The target is the bacterial large ribosomal subunit protein bL9.

Target sequence: MKVILQEPVDRLGNVGDLVSVANGYARNYLIPTGLAIEANEGNVKYQKHHQRVLEKKRLRLQAKGEELKARIESISLDFERKVGEKGKLFGSVTNKDIADALLEKGIEVDRRKIDVPEPIKAVGSYVAVVAIQPGIAAEITVQVAGDQESQALLAEQEAAESESVPVEEAVAEVEDESPAEAVDEQEL

Starting nanobody (numbered sequentially, as is the target): QVQLVESGGGLVQAGGSLRLSCAASGSTIRDNTNGWYRQAPGKQRELVATIIAGDYTYYADSVKGRFTISRDNAKNTVYLQMNSLKPEDTAVYYCRHSDNDGDDNVYYWGQGTQVTVSS

The two are predicted to dock like this:
């Protein structure tokens, strides 16, 4: 007897497979337990049609997911925060903050579907990941800057650092080695 | 306290496979965020794969289709199956765990496990 599997069956096959089995095995076990249906022309045709409908639905959902991905990836989120020395935040930008910012732009995402690979605890540019659906995720740019009061304080710090040591290019050089005087840039 | 213990690293030839494990204690991995990161010498640590609430997964483009992240909630363990390994995959691999319940993202890291892929 030929049957169409409705479930994976060890040593027999996977969902949708057409297999030949002993009549007793089919009639006393596979069919009554819902593991298979009898393979007649109607059942085979129905299964193929159902798979085509599901495939079309899957492709449509994938296209919608890719459209949403493109929308999210075109967005740059801008946060202004109070900052202290060297642009460190008095807190962080979290996945909750990102979810709230996306909602303000008309995109509702559960914050648990947002991952922030690097903790956002200082001014700068970061990337967050938004899970849209299985196999589709978006990367969104997150920009963090100091608020107006903090920008004034950073400008005062930058001016003081420029008086003692040029900081802009020296910051890149300091990561390899100190400036010639080995001045601690944190003493300002 | 939360501890993450990575295992499964080693030396493998290009085209080979490895499976990394990250056993967590002091926090549950179910419904939380877990990830694998890697750091090659002289490079910044980069995201490799993440598994988040609802078992949704995300992969770096460089590993998509070759690597699979998964977790076993009963064993409180996260896995990274690495297939078709390339010399470019050589790095120290770190497990990350984040508890989603707080307002601050608290990140926990393992000690790292070395993966070396030879030509």
């Amino acid at each position: 007897m030929k049957v169409i599997l409705q479930e994976p069956v060890d040593r027999l096959g996977n969902v949708g497979d057409l297999v030949s089995v002993a009549n007793g095995y089919a009639r006393n076990y596979l069919i009554p337990t819902g593991l298979a249906i009898e393979a007649n022309e109607g059942n085979v045709k129905y299964q193929k049609h159902h798979q085509r409908v599901l495939e079309k639905k899957r492709l449509r959902l994938q296209a919608k997911g890719e459209e949403l991905k493109a929308r999210i990836e075109s967005i740059s989120l801008d946060f202004e925060r109070k900052v202290g020395e060297k642009g460190k935040l008095f807190g962080s930008v979290t996945n909750k903050d990102i979810a709230d910012a996306l909602l303000e732009k008309g995109i509702e995402v559960d914050r648990r579907k947002i991952d922030v690979p690097e903790p956002i605890k200082a001014v700068g540019s970061y990337v967050a990941v938004v899970a849209i659906q299985p196999g589709i995720a978006a990367e969104i740019t997150v920009q963090v800057a100091g608020d107006q009061e903090s920008q004034a304080l950073l400008a005062e710090q930058e001016a003081a650092e420029s008086e003692s040591v040029p900081v802009e290019e020296a910051v890149a050089e300091v990561e390899d080695e100190s400036p010639a005087e080995a001045v601690d840039e944190q003493e300002l | 306290q939360v501890q993450l213990v990575e295992s499964g690293g080693g030396l493998v030839q290009a085209g080979g496979s490895l499976r990394l494990s990250c056993a967590a204690s002091g926090s549950t991995i179910r419904d939380n965020t877990n990830g694998w990161y890697r750091q090659a010498p002289g490079k910044q640590r980069e995201l490799v794969a993440t598994i988040i609430a609802g078992d949704y997964t995300y992969y770096a483009d460089s590993v998509k289709g070759r690597f699979t992240i998964s977790r076993d909630n009963a064993k409180n363990t996260v896995y990274l199956q690495m297939n078709s390994l390339k010399p470019e995959d050589t790095a120290v691999y770190y497990c990350r765990h984040s508890d989603n319940d707080g307002d601050d993202n608290v990140y926990y890291w393992g000690q790292g496990t070395q993966v070396t892929v030879s030509s």

All structures and changes in binding described here are computed predictions, and none has been checked by experiment.

Q: The binder's D103, in CDR3, only grazes target T94, K96 and R111. What does D103L do?

A: It scores below the starting design, which remains the running best. L103 brushes T94 alone. An acid probably suits the neighbouring lysine and arginine better than a greasy side chain does.

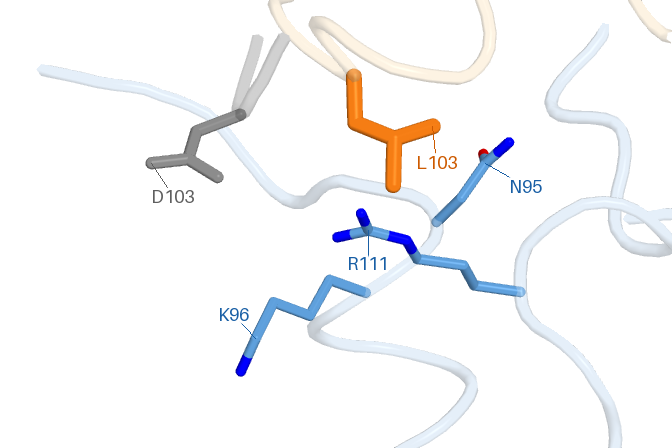
D103L near target N95, K96 and R111, with the old side chain gray, the new one orange and the target's residues blue. These views use one predicted model apiece and draw its polar contacts as dashes; a bond that most other predictions lack is treated as absent in the text.

Q: In CDR3, Y107 hydrogen-bonds to the target's V116 backbone and rests on P119. How does Y107K fare?

A: This mutant scores far below the running best and has no reliable placement on the target. A flexible, charged lysine is likely a poor substitute for a flat ring against proline.

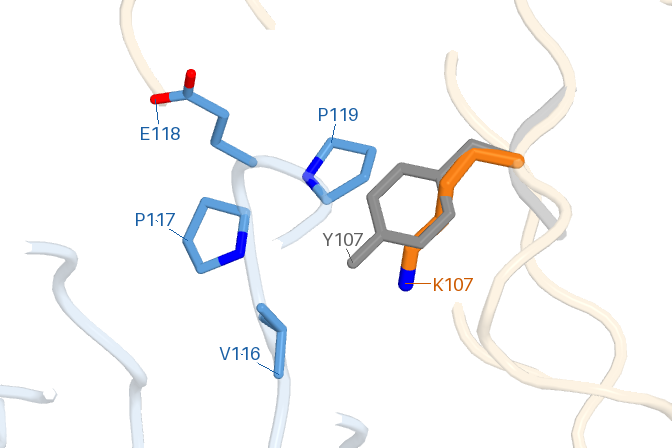
Y107K, overlaid on the earlier pose, with target V116, P117 and P119.

Q: CDR2's Y56 lies against target K113, A131 and P134, while D103 makes only glancing contacts. What about Y56R with D103N?

A: The pair scores far below the running best, and the docking becomes uncertain. Both mutations add net positive charge near basic target residues, which may be the trouble.

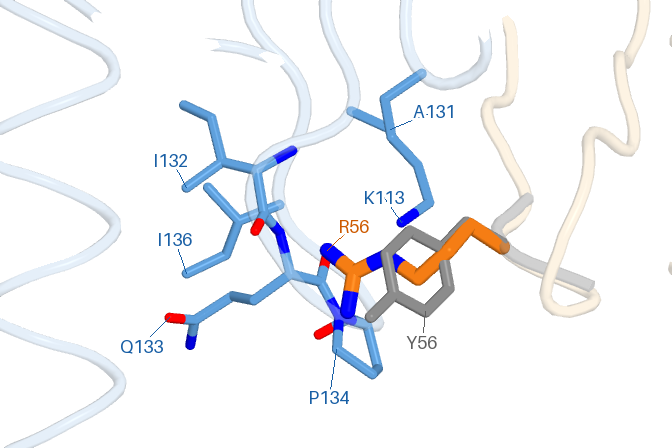
Y56R, overlaid on the earlier pose, with target K113, A131 and P134.

Q: CDR3's N105 skims target T94 and N95, and Y107 meets V116 and P119. What follows from N105H and Y107L?

A: Together they score far below the running best, with no dependable pose. Leucine lacks tyrosine's ring and hydroxyl, though the histidine may also contribute.

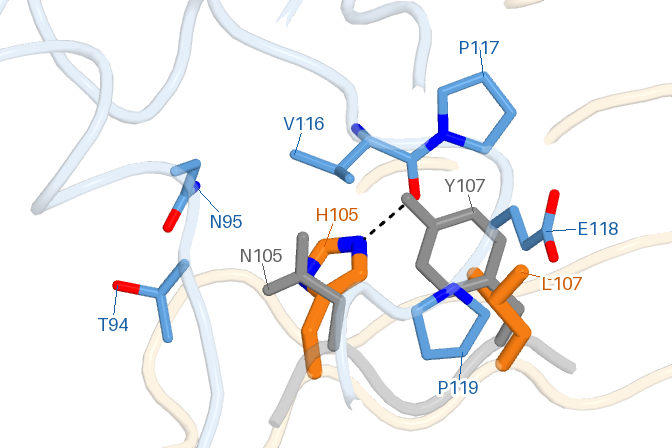
Y107L and N105H beside target T94, N95, V116 and P119.

Q: CDR2's Y58 covers target V129 and hydrogen-bonds to E139. What if Y58I joins N105R, near target N95, and Y107F, at P119?

A: The result scores far below the running best and cannot be placed with confidence. Two hydrogen-bonding hydroxyls disappear at once, but their loss cannot be separated from the added arginine.

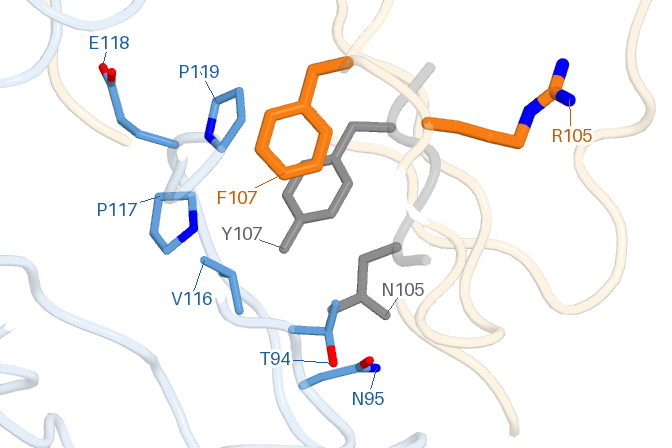
Y107F and N105R beside target T94, N95, V116 and P119.

Q: CDR2's A53 touches target R112, CDR3's R96 pairs with D115 and bonds to the V116 backbone, and N105 skims N95. How do A53E, R96V and N105Q do?

A: They score far below the running best, leaving no trustworthy pose. Valine cannot reproduce arginine's salt bridge, a plausible but unisolated cause.

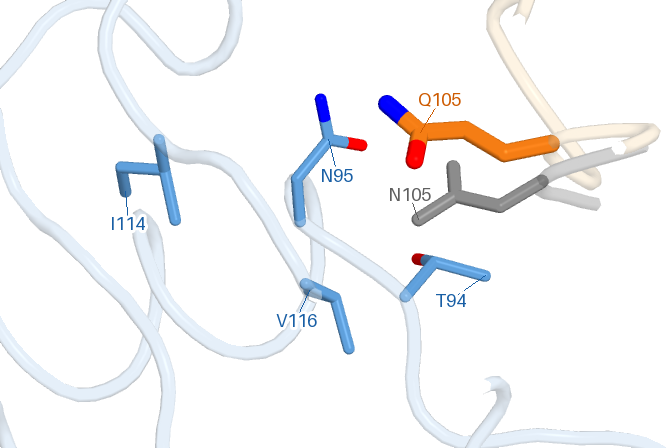
N105Q, overlaid on the earlier pose, with target T94 and N95.

Q: A53 sits against target R112, CDR3's D101 grazes R111, and N105 grazes T94 and N95. What comes of A53Q, D101E and N105S?

A: This mutant scores below the running best. Q53 still meets R112, E101 makes a backbone hydrogen bond with R111, and S105 bonds to N95. These added contacts do not explain the decline.

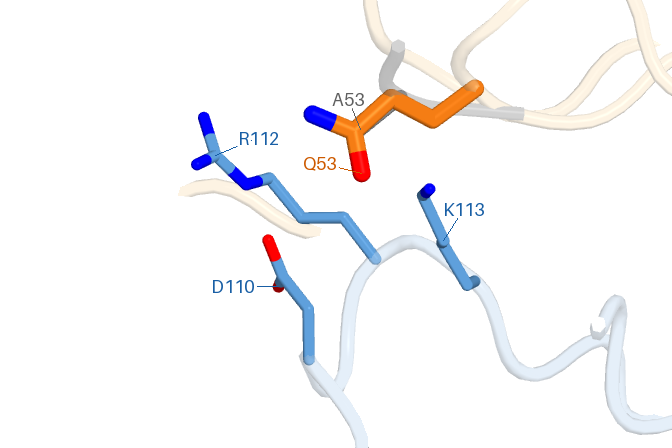
A53Q beside target D110, R112 and K113.

Q: CDR1's R30 has no lasting target contact, A53 touches target R112, and D101 grazes R111. What about R30S, A53F and D101Q?

A: The trio scores above the start and becomes the running best. S30 stays free, F53 lies on R112, and Q101 still grazes R111. Binder G102 and N105 gain hydrogen bonds to R111 and N95, while L47 leaves P117 and R96 loses its links to D115 and V116. A ring may suit arginine's broad face, but the three mutations share the credit.

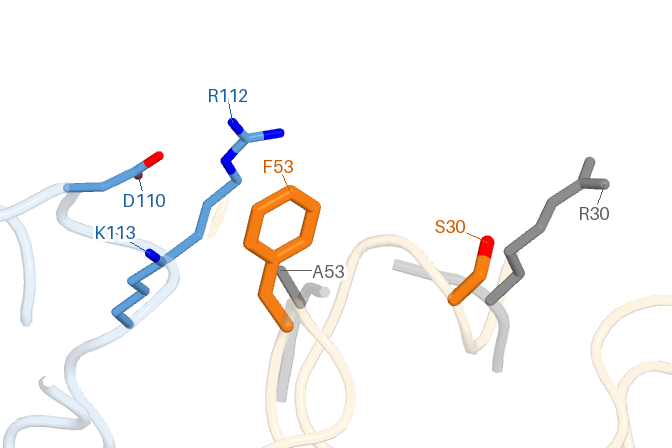
A53F and R30S, shown with target D110, R112 and K113.

Q: CDR3's N100 makes backbone hydrogen bonds with target N95 and R111. How does N100Y fare?

A: It scores above the running best and is carried forward. Y100 keeps the N95 backbone bond, packs against N95 and D115, and hydrogen-bonds to D115 and the V116 backbone. Binder L47 and R96 recover their lost contacts, though N105 gives up its bond to N95. Tyrosine seems to span this patch, with a ring for packing and a polar tip for bonding.

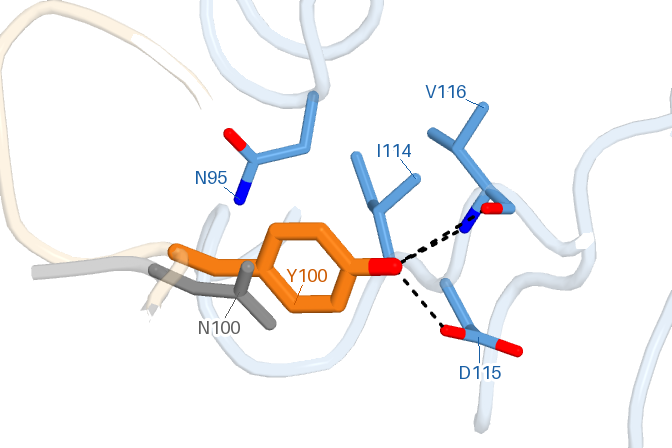
N100Y with target N95, D115 and V116, the old binder overlaid on the new pose.

Q: CDR2's D55 touches target R11, Y100 spans N95, D115 and V116, and Y107 rests on P119. What do D55E, Y100F and Y107W do?

A: They score below the running best. The binder shifts, with E55 out of steady contact, F100 against R112, and W107 only brushing V116. The missing hydroxyl at 100 may unseat the loop, as may the bulkier tryptophan.

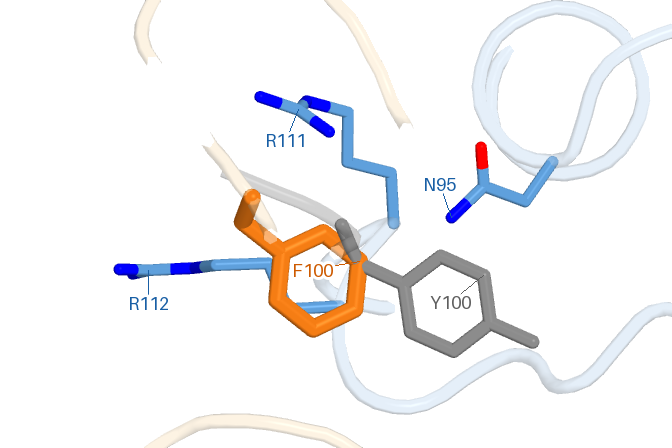
Y100F with target N95, R111 and R112, the old binder overlaid on the new pose.

Q: S30 grazes target R11, and Y100 bonds to N95, D115 and V116. What happens with S30Y and Y100H?

A: This pair scores below the running best. Y30 settles against R11, and H100 touches N95 and bonds to the I114 backbone, but binder R96 loses its salt bridge. Histidine may be too short to reach D115 as tyrosine does.

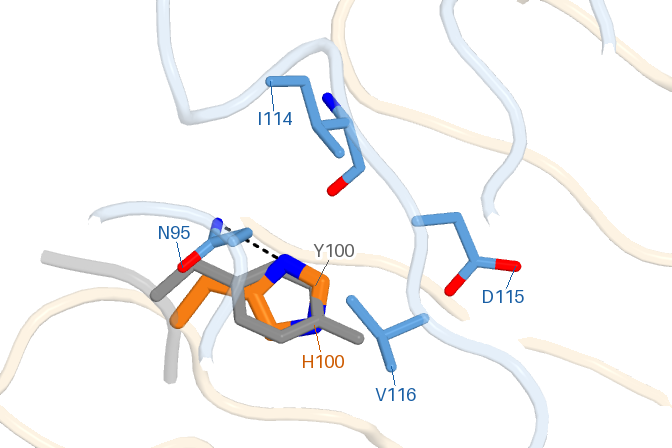
Y100H among target N95, I114, D115 and V116.

Q: CDR1's N32 has no steady partner, while Y56 now bonds to target D10 and touches K113, A131, Q133 and P134. What about N32S with Y56T?

A: The mutant scores above the running best and replaces it. S32 remains out of contact, and T56 touches A131 and hydrogen-bonds to the Q133 backbone. Binder I52 gains V129 and F53 gains K113. The smaller threonine may let CDR2 sit closer, although N32S could help indirectly.

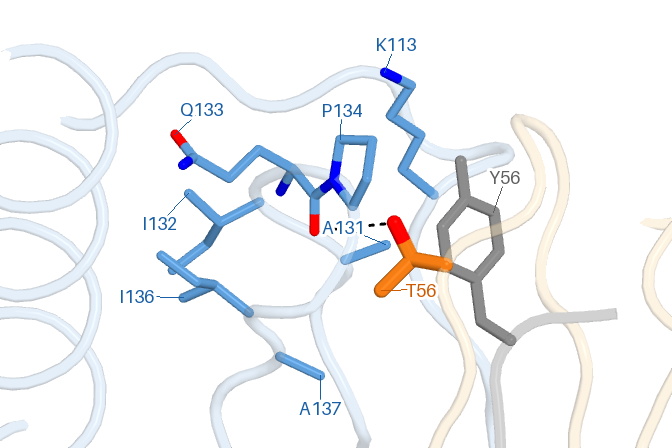
Y56T beside target K113, A131, Q133 and P134.

Q: CDR2's T57 grazes target A137, CDR3's D104 grazes T94, and Y107 lies on P119. How do T57S, D104L and Y107G do?

A: They score far below the running best, and the pose is unresolved. Glycine leaves nothing to cover P119, the likeliest cause given Y107K.

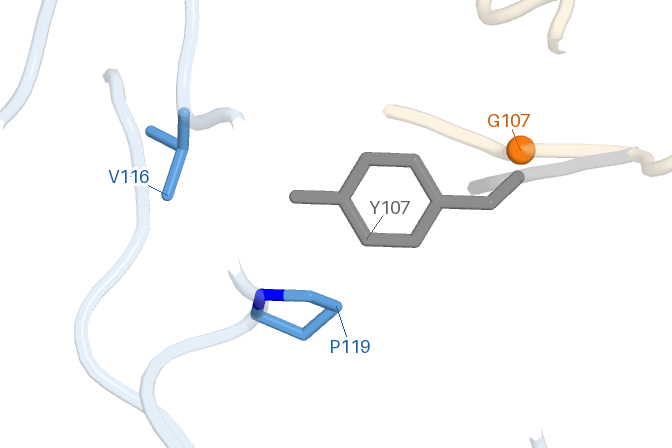
Y107G, overlaid on the earlier pose, with target V116 and P119.

Q: CDR3's G102 makes a backbone hydrogen bond with target R111. What does G102A do?

A: It scores about level with the running best, so glycine stays. A102 only brushes R111, but binder D103 gains a salt bridge to it and F53 reaches R11. These changes may offset one another.

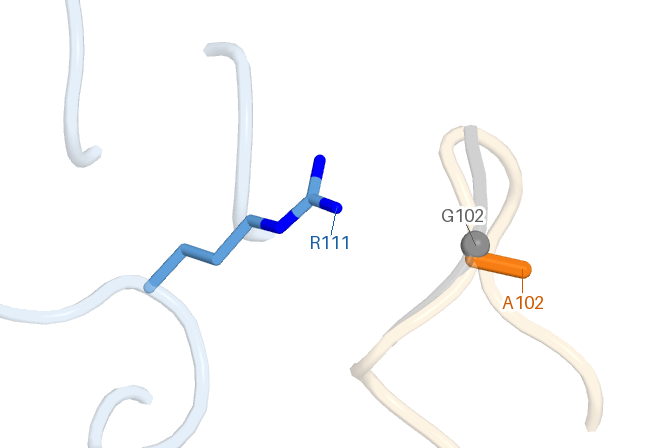
G102A beside target R111.

Q: CDR1's T33 touches target D115, and Y58 covers V129, A137 and E139, bonding to the last. What follows from T33H and Y58I?

A: The pair scores far below the running best. H33 keeps D115 and bonds to the R112 and I114 backbone, while I58 keeps V129 and A137 but loses E139. Binder T56 drops its Q133 bond and Y100 its packing on D115. Crowding by histidine and the lost tyrosine hydroxyl could both matter.

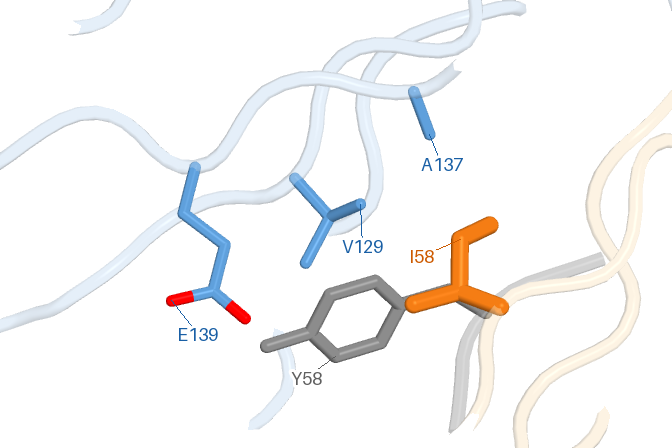
Y58I beside target V129, A137 and E139.

Q: CDR2's T50 hydrogen-bonds to target D115, and G102 to R111. What about T50Y with G102E?

A: This mutant scores far below the running best and finds no convincing pose. Tyrosine may be too large for the busy space around D115, and glutamate may restrict the CDR3 loop.

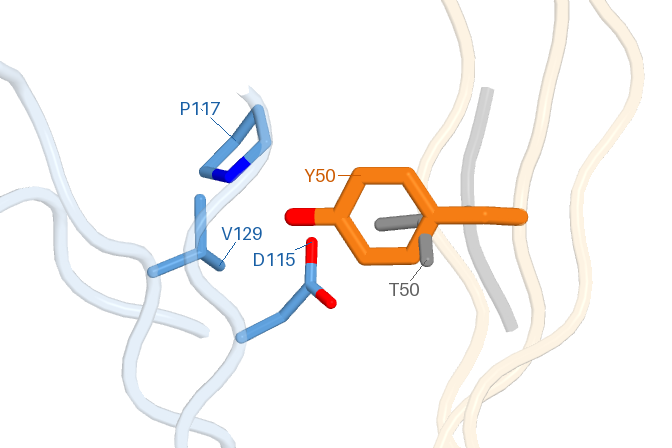
T50Y beside target D115, P117 and V129.

Q: Y100 engages target N95, D115 and V116, and Y107 covers P119. How do Y100D and Y107S fare?

A: They score far below the running best. The binder moves, D100 merely skims N95 and R111, and S107 has no steady contact. Binder Q101 and G102 lose their bonds to R111. Both rings are gone, and aspartate may be repelled by D115.

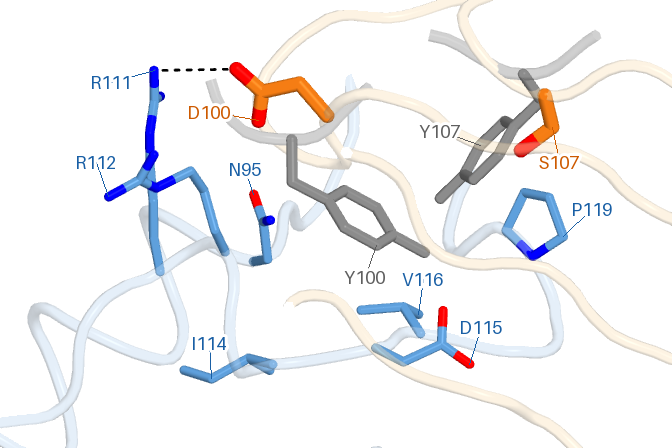
Y100D and Y107S with target N95, R111, D115 and P119.

Q: Which design is best overall?

A: The one carrying R30S, N32S, A53F, Y56T, N100Y and D101Q. It scores far above the start, with a confidently predicted interface.

Final sequence: QVQLVESGGGLVQAGGSLRLSCAASGSTISDSTNGWYRQAPGKQRELVATIIFGDTTYYADSVKGRFTISRDNAKNTVYLQMNSLKPEDTAVYYCRHSDYQGDDNVYYWGQGTQVTVSS

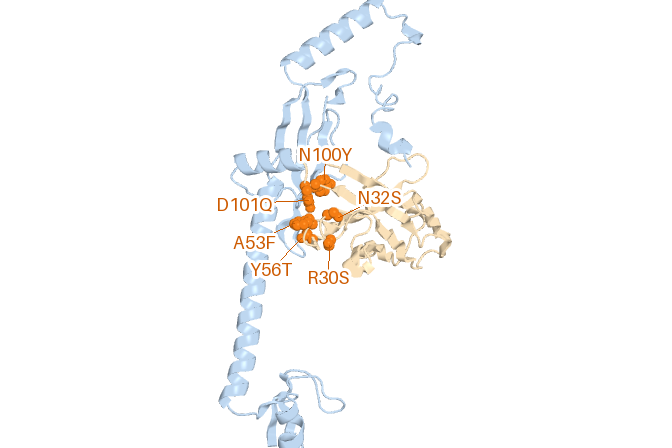
The whole final complex, with the target pale blue, the binder pale orange and the changed side chains as orange spheres.

Q: What does this target want from a binder?

A: The predictions favor a grip on the target loop from R111 to P119. Its D115 is met by a positive side chain at binder 96, threonines at 33 and 50, and a tyrosine at 100 that also reaches N95 and V116. Its prolines take hydrophobic cover, P117 from framework Y37 and L47, and P119 from Y107. Binder Q101 and G102 make backbone hydrogen bonds with R111.

In CDR2, the favored arrangement has hydrophobic I52 over target V129 and A131, aromatic F53 on R112 and K113, small polar T56 by the Q133 backbone, and Y58 offering its hydroxyl to E139.

Single mutations support tyrosine at 100 and argue against lysine at 107 and leucine at 103. With less certainty, combined mutants warn against any other replacement of Y58, R96, Y100 or Y107, against bulk at 33 or 50, and against arginine at 56.